Nanobody Mutations Against an N-Acetyltransferase Domain: Worked Examples

The target is an N-acetyltransferase domain-containing protein.

Target sequence: MSFQIREATIDDIDALCSLTKELKGSSISYEDMNNRLQFVQMSPFDFLYVYEEEETIFGLLGFRIRENLEDVTRYGEISIISVDSTIRRKGIGQVLMDYAEQLAKTHNCIGTWLVSGTNRLEAHPFYKKLGYEVNGYRFVKYF

Starting binder, a nanobody (residues in both chains are counted sequentially from the first one shown): QVQLQESGGGLVQPGGSLRLSCAASGTSIRNHLMGWYRQAPGKERELVASITKQDPTGYAESVEGRFTISRDNVKNTLYLQMNSLKPEDTAMYYCRDVNTNSWGQGTQVTVSS

All the structures here, and every verdict on binding, come from computation; nothing was measured in the laboratory.

1. Computed for the double mutation R96->N and V98->K, both in CDR3: weaker binding to the target than the starting design gives. In the starting model, the binder's R96 forms a salt bridge with the target's D98, while V98 packs against the target's Y99 and Q102. Neither replacement side chain can be placed with confidence. Asparagine has no charge to offer D98, and lysine puts a charge where a small hydrophobic group sat, so either change could plausibly hurt. Because they were made together, the loss can't be assigned to one of them. The starting design remains the best design so far.

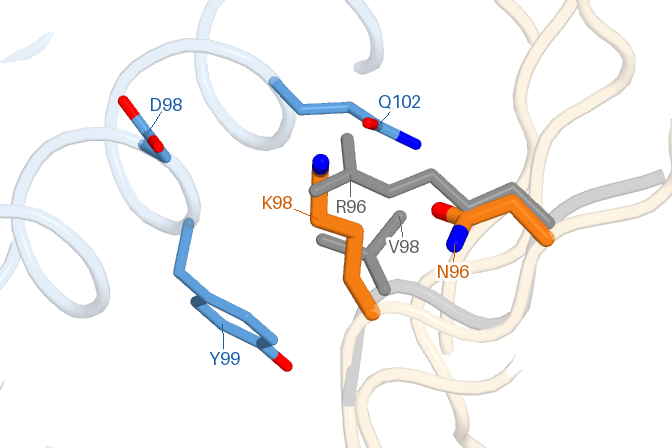
Close-up of R96->N and V98->K, with the old side chains in gray, the new ones in orange and the target's D98, Y99 and Q102 in blue. Dashes in these pictures mark polar contacts in a single prediction; the description keeps to bonds found in a majority of the models.

2. Shown here is the binder carrying T57->Y, which is predicted to fall far short of the best design so far in binding the target. T57 lies in CDR2, where the threonine makes only light contact with the target's T106 and N108. The model doesn't settle on a reliable position for the tyrosine. A likely reason for the drop is size: a large aromatic ring replaces a small side chain close to the target's surface. The mutation is dropped.

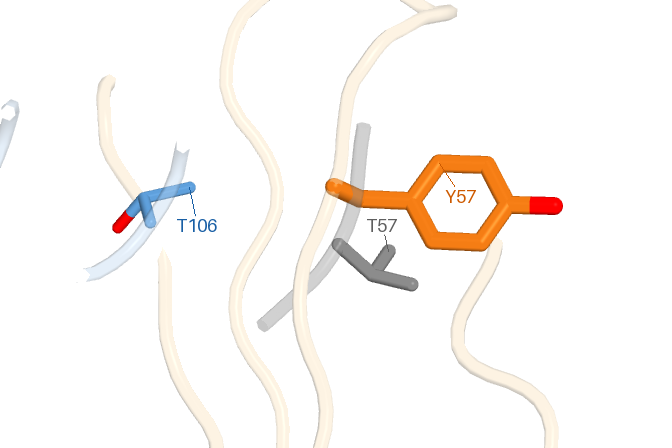
Close-up of T57->Y beside the target's T106.

3. With H32->N in place, the target is engaged better than by the best design so far, according to the prediction. Position 32 is in CDR1. The original histidine only grazes the target's Q4, and the asparagine shows no steady contact with the target at all. The contacts therefore don't explain the gain, and it is better to say so than to invent a reason. N32 is carried forward, and this candidate becomes the best design so far.

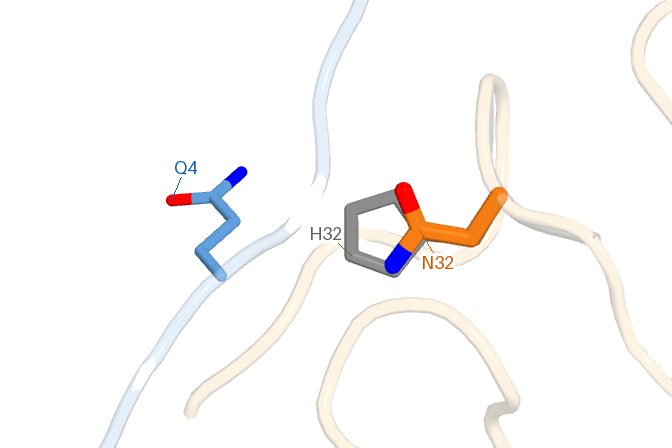
Close-up of H32->N near the target's Q4.

4. Computed for T57->Y, now tested again alongside N32: much weaker binding to the target. This time the model shows more. The backbone of residue 57 hydrogen-bonds to the target's N108 with either side chain, and the binder's N99 even gains a hydrogen bond to the target's Y99. Neither contact accounts for the loss. The bulk of the tyrosine remains a reasonable suspect, as it was in the earlier background, but the listed contacts don't prove it. T57 stays.

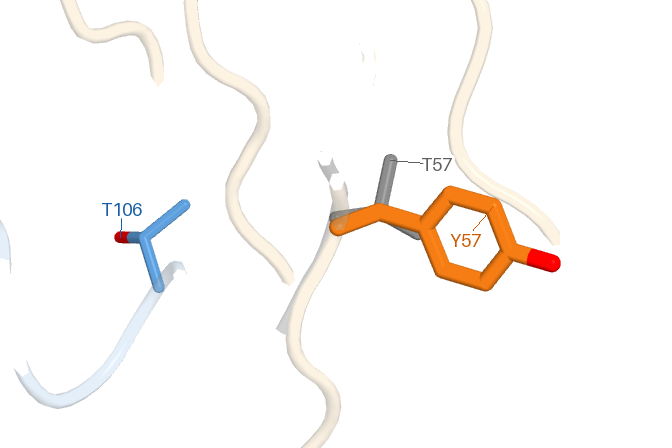
Close-up of T57->Y, modelled with N32 present, beside the target's T106.

5. Shown here is the binder carrying L33->Y, which is predicted to do far worse than the best design so far in binding the target. L33, in CDR1, is a central hydrophobic contact: it packs against the target's Y99, Q102, L103 and T106. The tyrosine has no dependable placement. It is larger than leucine and carries a polar hydroxyl, so it probably suits this closely packed spot less well. L33 is kept.

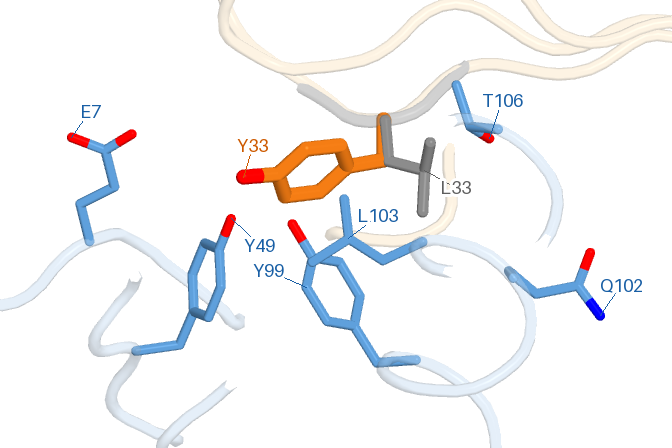
Close-up of L33->Y, laid onto the earlier design's pose, with the target's E7, Y49, Y99, Q102, L103 and T106.

6. With T100->P in place, the target is engaged much worse than by the best design so far, again as a prediction. T100 is in CDR3 and has only a slight contact with the target's F3, so little direct contact is at stake. The proline's position is uncertain too. One possible reason is that proline stiffens the backbone, which could disturb a loop whose neighboring residues hold the target, but the contacts can't confirm this. The threonine remains.

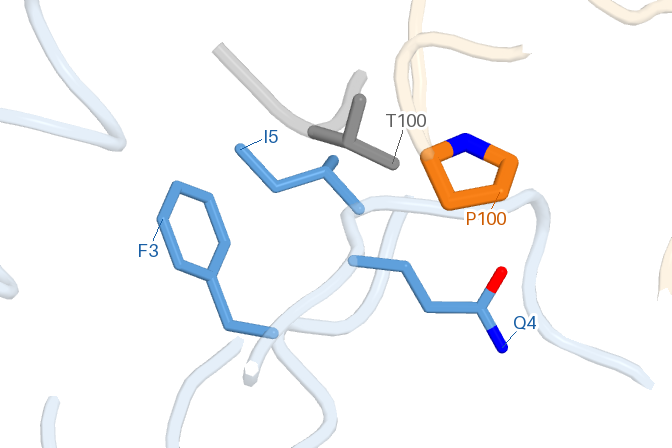
Close-up of T100->P near the target's F3, Q4 and I5.

7. Computed for N99->I, in CDR3: much weaker binding to the target. The binder's N99 does several jobs. Its backbone hydrogen-bonds with the backbone of the target's I5, its side chain also hydrogen-bonds to that backbone, and it packs against the target's I5 and Y99. The isoleucine can't be placed reliably. It cannot form the side chain's hydrogen bond, and it brings a branched, greasy group to a polar setting, which probably counts against it. N99 stays in the best design so far.

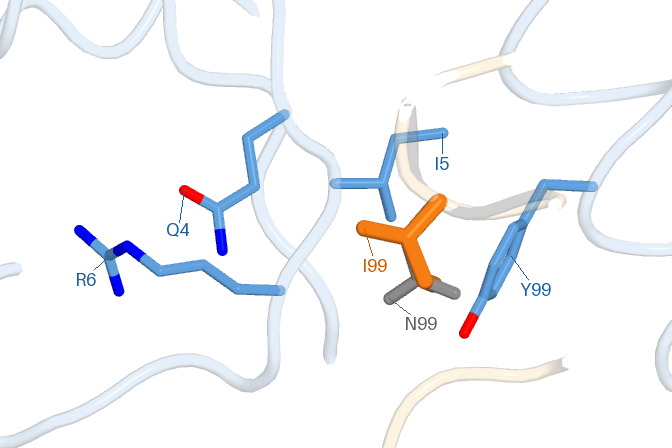
Close-up of N99->I, laid onto the earlier design's pose, with the target's Q4, I5, R6 and Y99.

8. Shown here is the binder carrying P56->L, which is predicted to underperform the best design so far in binding the target. P56 is in CDR2 and packs against the target's H107, and the leucine does the same. What disappears is next door: the backbone of the binder's T57 no longer hydrogen-bonds to the target's N108. That loss may contribute, perhaps because the longer leucine shifts the loop slightly. P56 is retained for now.

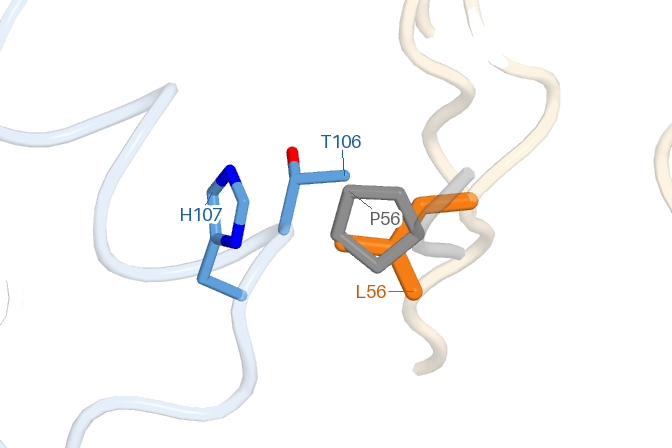
Close-up of P56->L beside the target's T106 and H107.

9. With T52->R in place, the target is engaged worse than by the best design so far, by prediction. In CDR2, T52 packs against the target's T106. The arginine gives that up, forming a salt bridge with the target's E7 and packing against the target's F47. On paper this looks like a good trade. However, the binder's K53 already forms a salt bridge with E7, so a second positive charge may add little there. T52 stays.

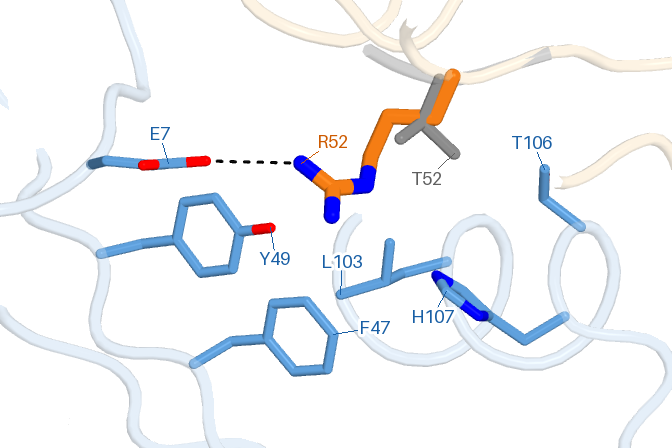
Close-up of T52->R with the target's E7, F47, Y49, L103, T106 and H107.

10. Computed for T52->I and P56->V together, both in CDR2: tighter binding to the target. The contacts keep the same partners: residue 52 still packs against the target's T106, and residue 56 against the target's H107. Both new side chains are compact and hydrophobic, which probably suits packing of this kind. The pair was tested only as a pair, so the gain can't be divided between them. Both are carried forward, and this candidate, with N32, I52 and V56, is now the best design so far.

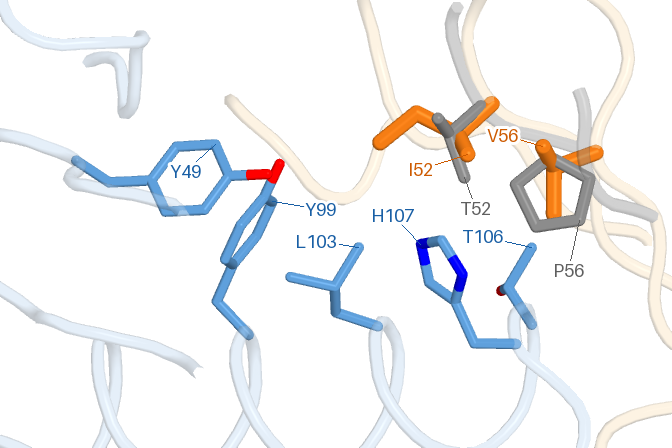
Close-up of T52->I and P56->V with the target's Y49, Y99, L103, T106 and H107.

11. Shown here is the binder carrying V56->T, which is predicted to roughly match the best design so far in binding the target. V56 packs against the target's H107; the threonine packs against both H107 and T106. Valine and threonine are close in size but differ in polarity, so size may matter more than polarity here. With no clear advantage, the mutation isn't adopted, and V56 stays.

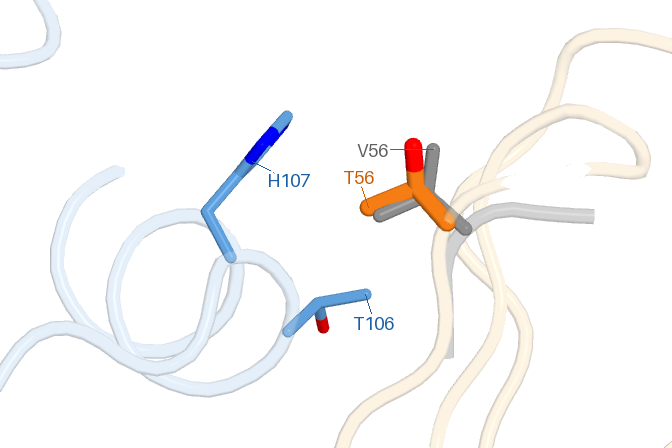
Close-up of V56->T beside the target's T106 and H107.

12. With S50->I in place, the target is engaged worse than by the best design so far, as modelled. S50, in CDR2, both hydrogen-bonds to the target's T106 and packs against it. The isoleucine packs against T106 and the target's Q102, and the binder's V56 also comes to pack against T106. So hydrophobic contact increases while a hydrogen bond is lost. The likely lesson is that the extra packing doesn't repay the lost polar contact. S50 is kept.

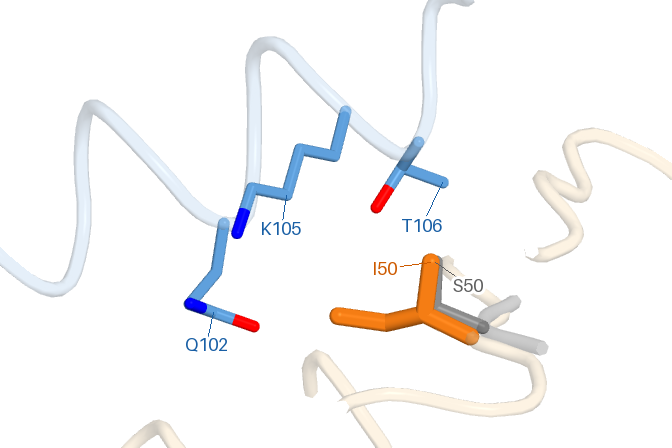
Close-up of S50->I with the target's Q102, K105 and T106.

13. Computed for V56->L: weaker binding to the target. Both side chains pack against the target's H107, so the listed contacts show no difference. Leucine is longer than valine, and it also did worse than proline at this position, so a size limit is a fair inference. V56 stays in the best design so far.

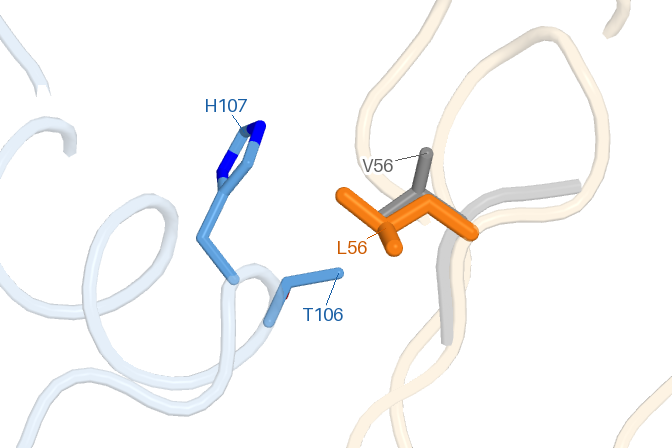
Close-up of V56->L beside the target's T106 and H107.

14. Shown here is the binder carrying S50->E and T57->L, which is predicted to bind the target far less well than the best design so far. S50 hydrogen-bonds to the target's T106 and packs against it, while the backbone of T57 hydrogen-bonds to the target's N108. Neither new side chain has a trustworthy position. Glutamate adds size and a negative charge, and leucine swaps a polar group for a greasy one; either might be harmful, but the pair can't separate them. Both original residues remain.

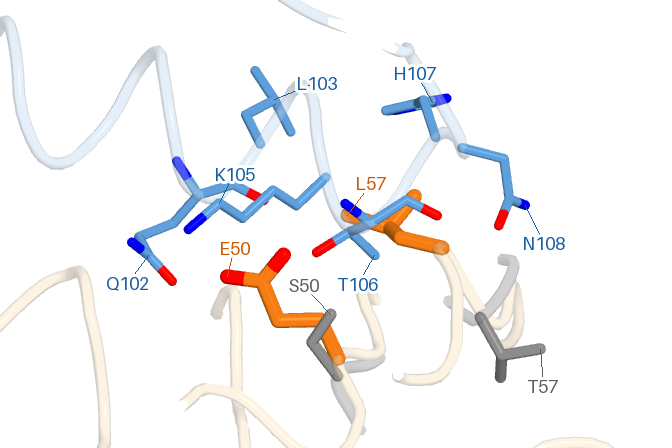
Close-up of S50->E and T57->L, laid onto the earlier design's pose, with the target's Q102, L103, K105, T106, H107 and N108.

15. With N99->S in place, the target is engaged better than by the best design so far, the prediction says. The serine keeps the backbone-to-backbone hydrogen bond with the target's I5, but loses the asparagine side chain's own hydrogen bond and its packing against I5 and Y99. Elsewhere, the binder's N32 now hydrogen-bonds to the target's Q4, I52 also packs against L103, and V56 also packs against T106. A smaller polar residue may let the rest of the interface settle more closely. S99 is carried forward, and this candidate becomes the best design so far.

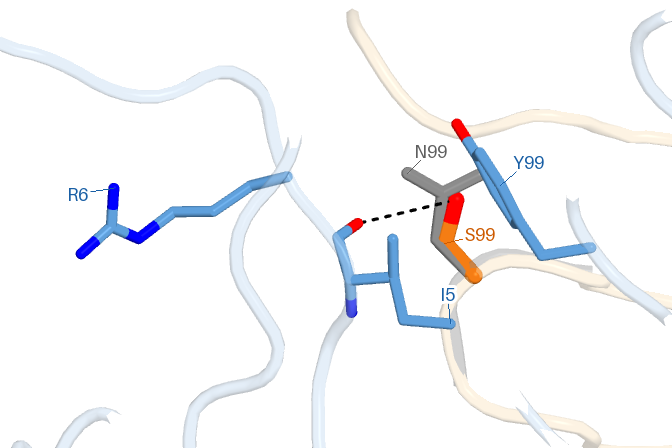
Close-up of N99->S with the target's I5, R6 and Y99.

The overall best is this last candidate, which carries H32->N, T52->I, P56->V and N99->S. It is predicted to bind far better than the starting design, and its interface is modelled with confidence.

Final binder sequence: QVQLQESGGGLVQPGGSLRLSCAASGTSIRNNLMGWYRQAPGKERELVASIIKQDVTGYAESVEGRFTISRDNVKNTLYLQMNSLKPEDTAMYYCRDVSTNSWGQGTQVTVSS

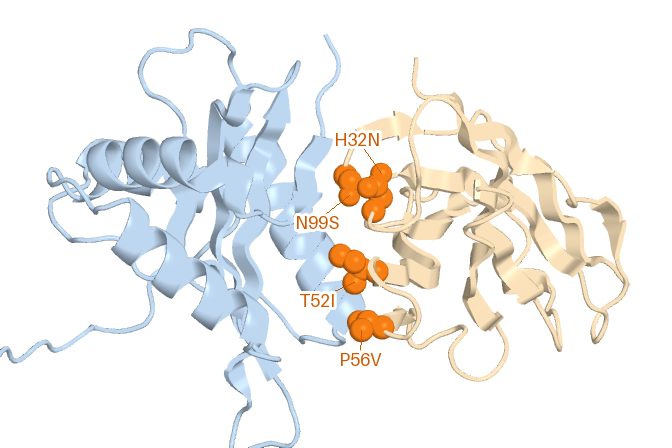
The whole final complex, with the target in pale blue, the binder in pale orange and the side chains that differ from the start as orange spheres.

What this target wants from a binder

The predictions favor a compact hydrophobic center with polar contacts around it. L33 sits against the target's Y99, Q102, L103 and T106, and tyrosine is a poor substitute. Position 52 appears to suit isoleucine, though that came paired with valine at 56; arginine is disfavored despite its salt bridge. Position 56 accepts valine or threonine about equally, but leucine lost ground both times.

Around that center, S50 should stay small and able to hydrogen-bond to T106. At 57, threonine is favored and tyrosine is best avoided; leucine was tried only alongside another mutation. At 99, a small polar serine is preferred to asparagine, and isoleucine is a poor choice. Proline at 100 is also best avoided. Asparagine at 32 is favored, and in the final model it hydrogen-bonds to Q4.

Charge matters where it has a partner: R96 pairs with the target's D98, and K53 with its E7. Keeping R96 and V98 is prudent, although they were only changed together, and K53 was never tested.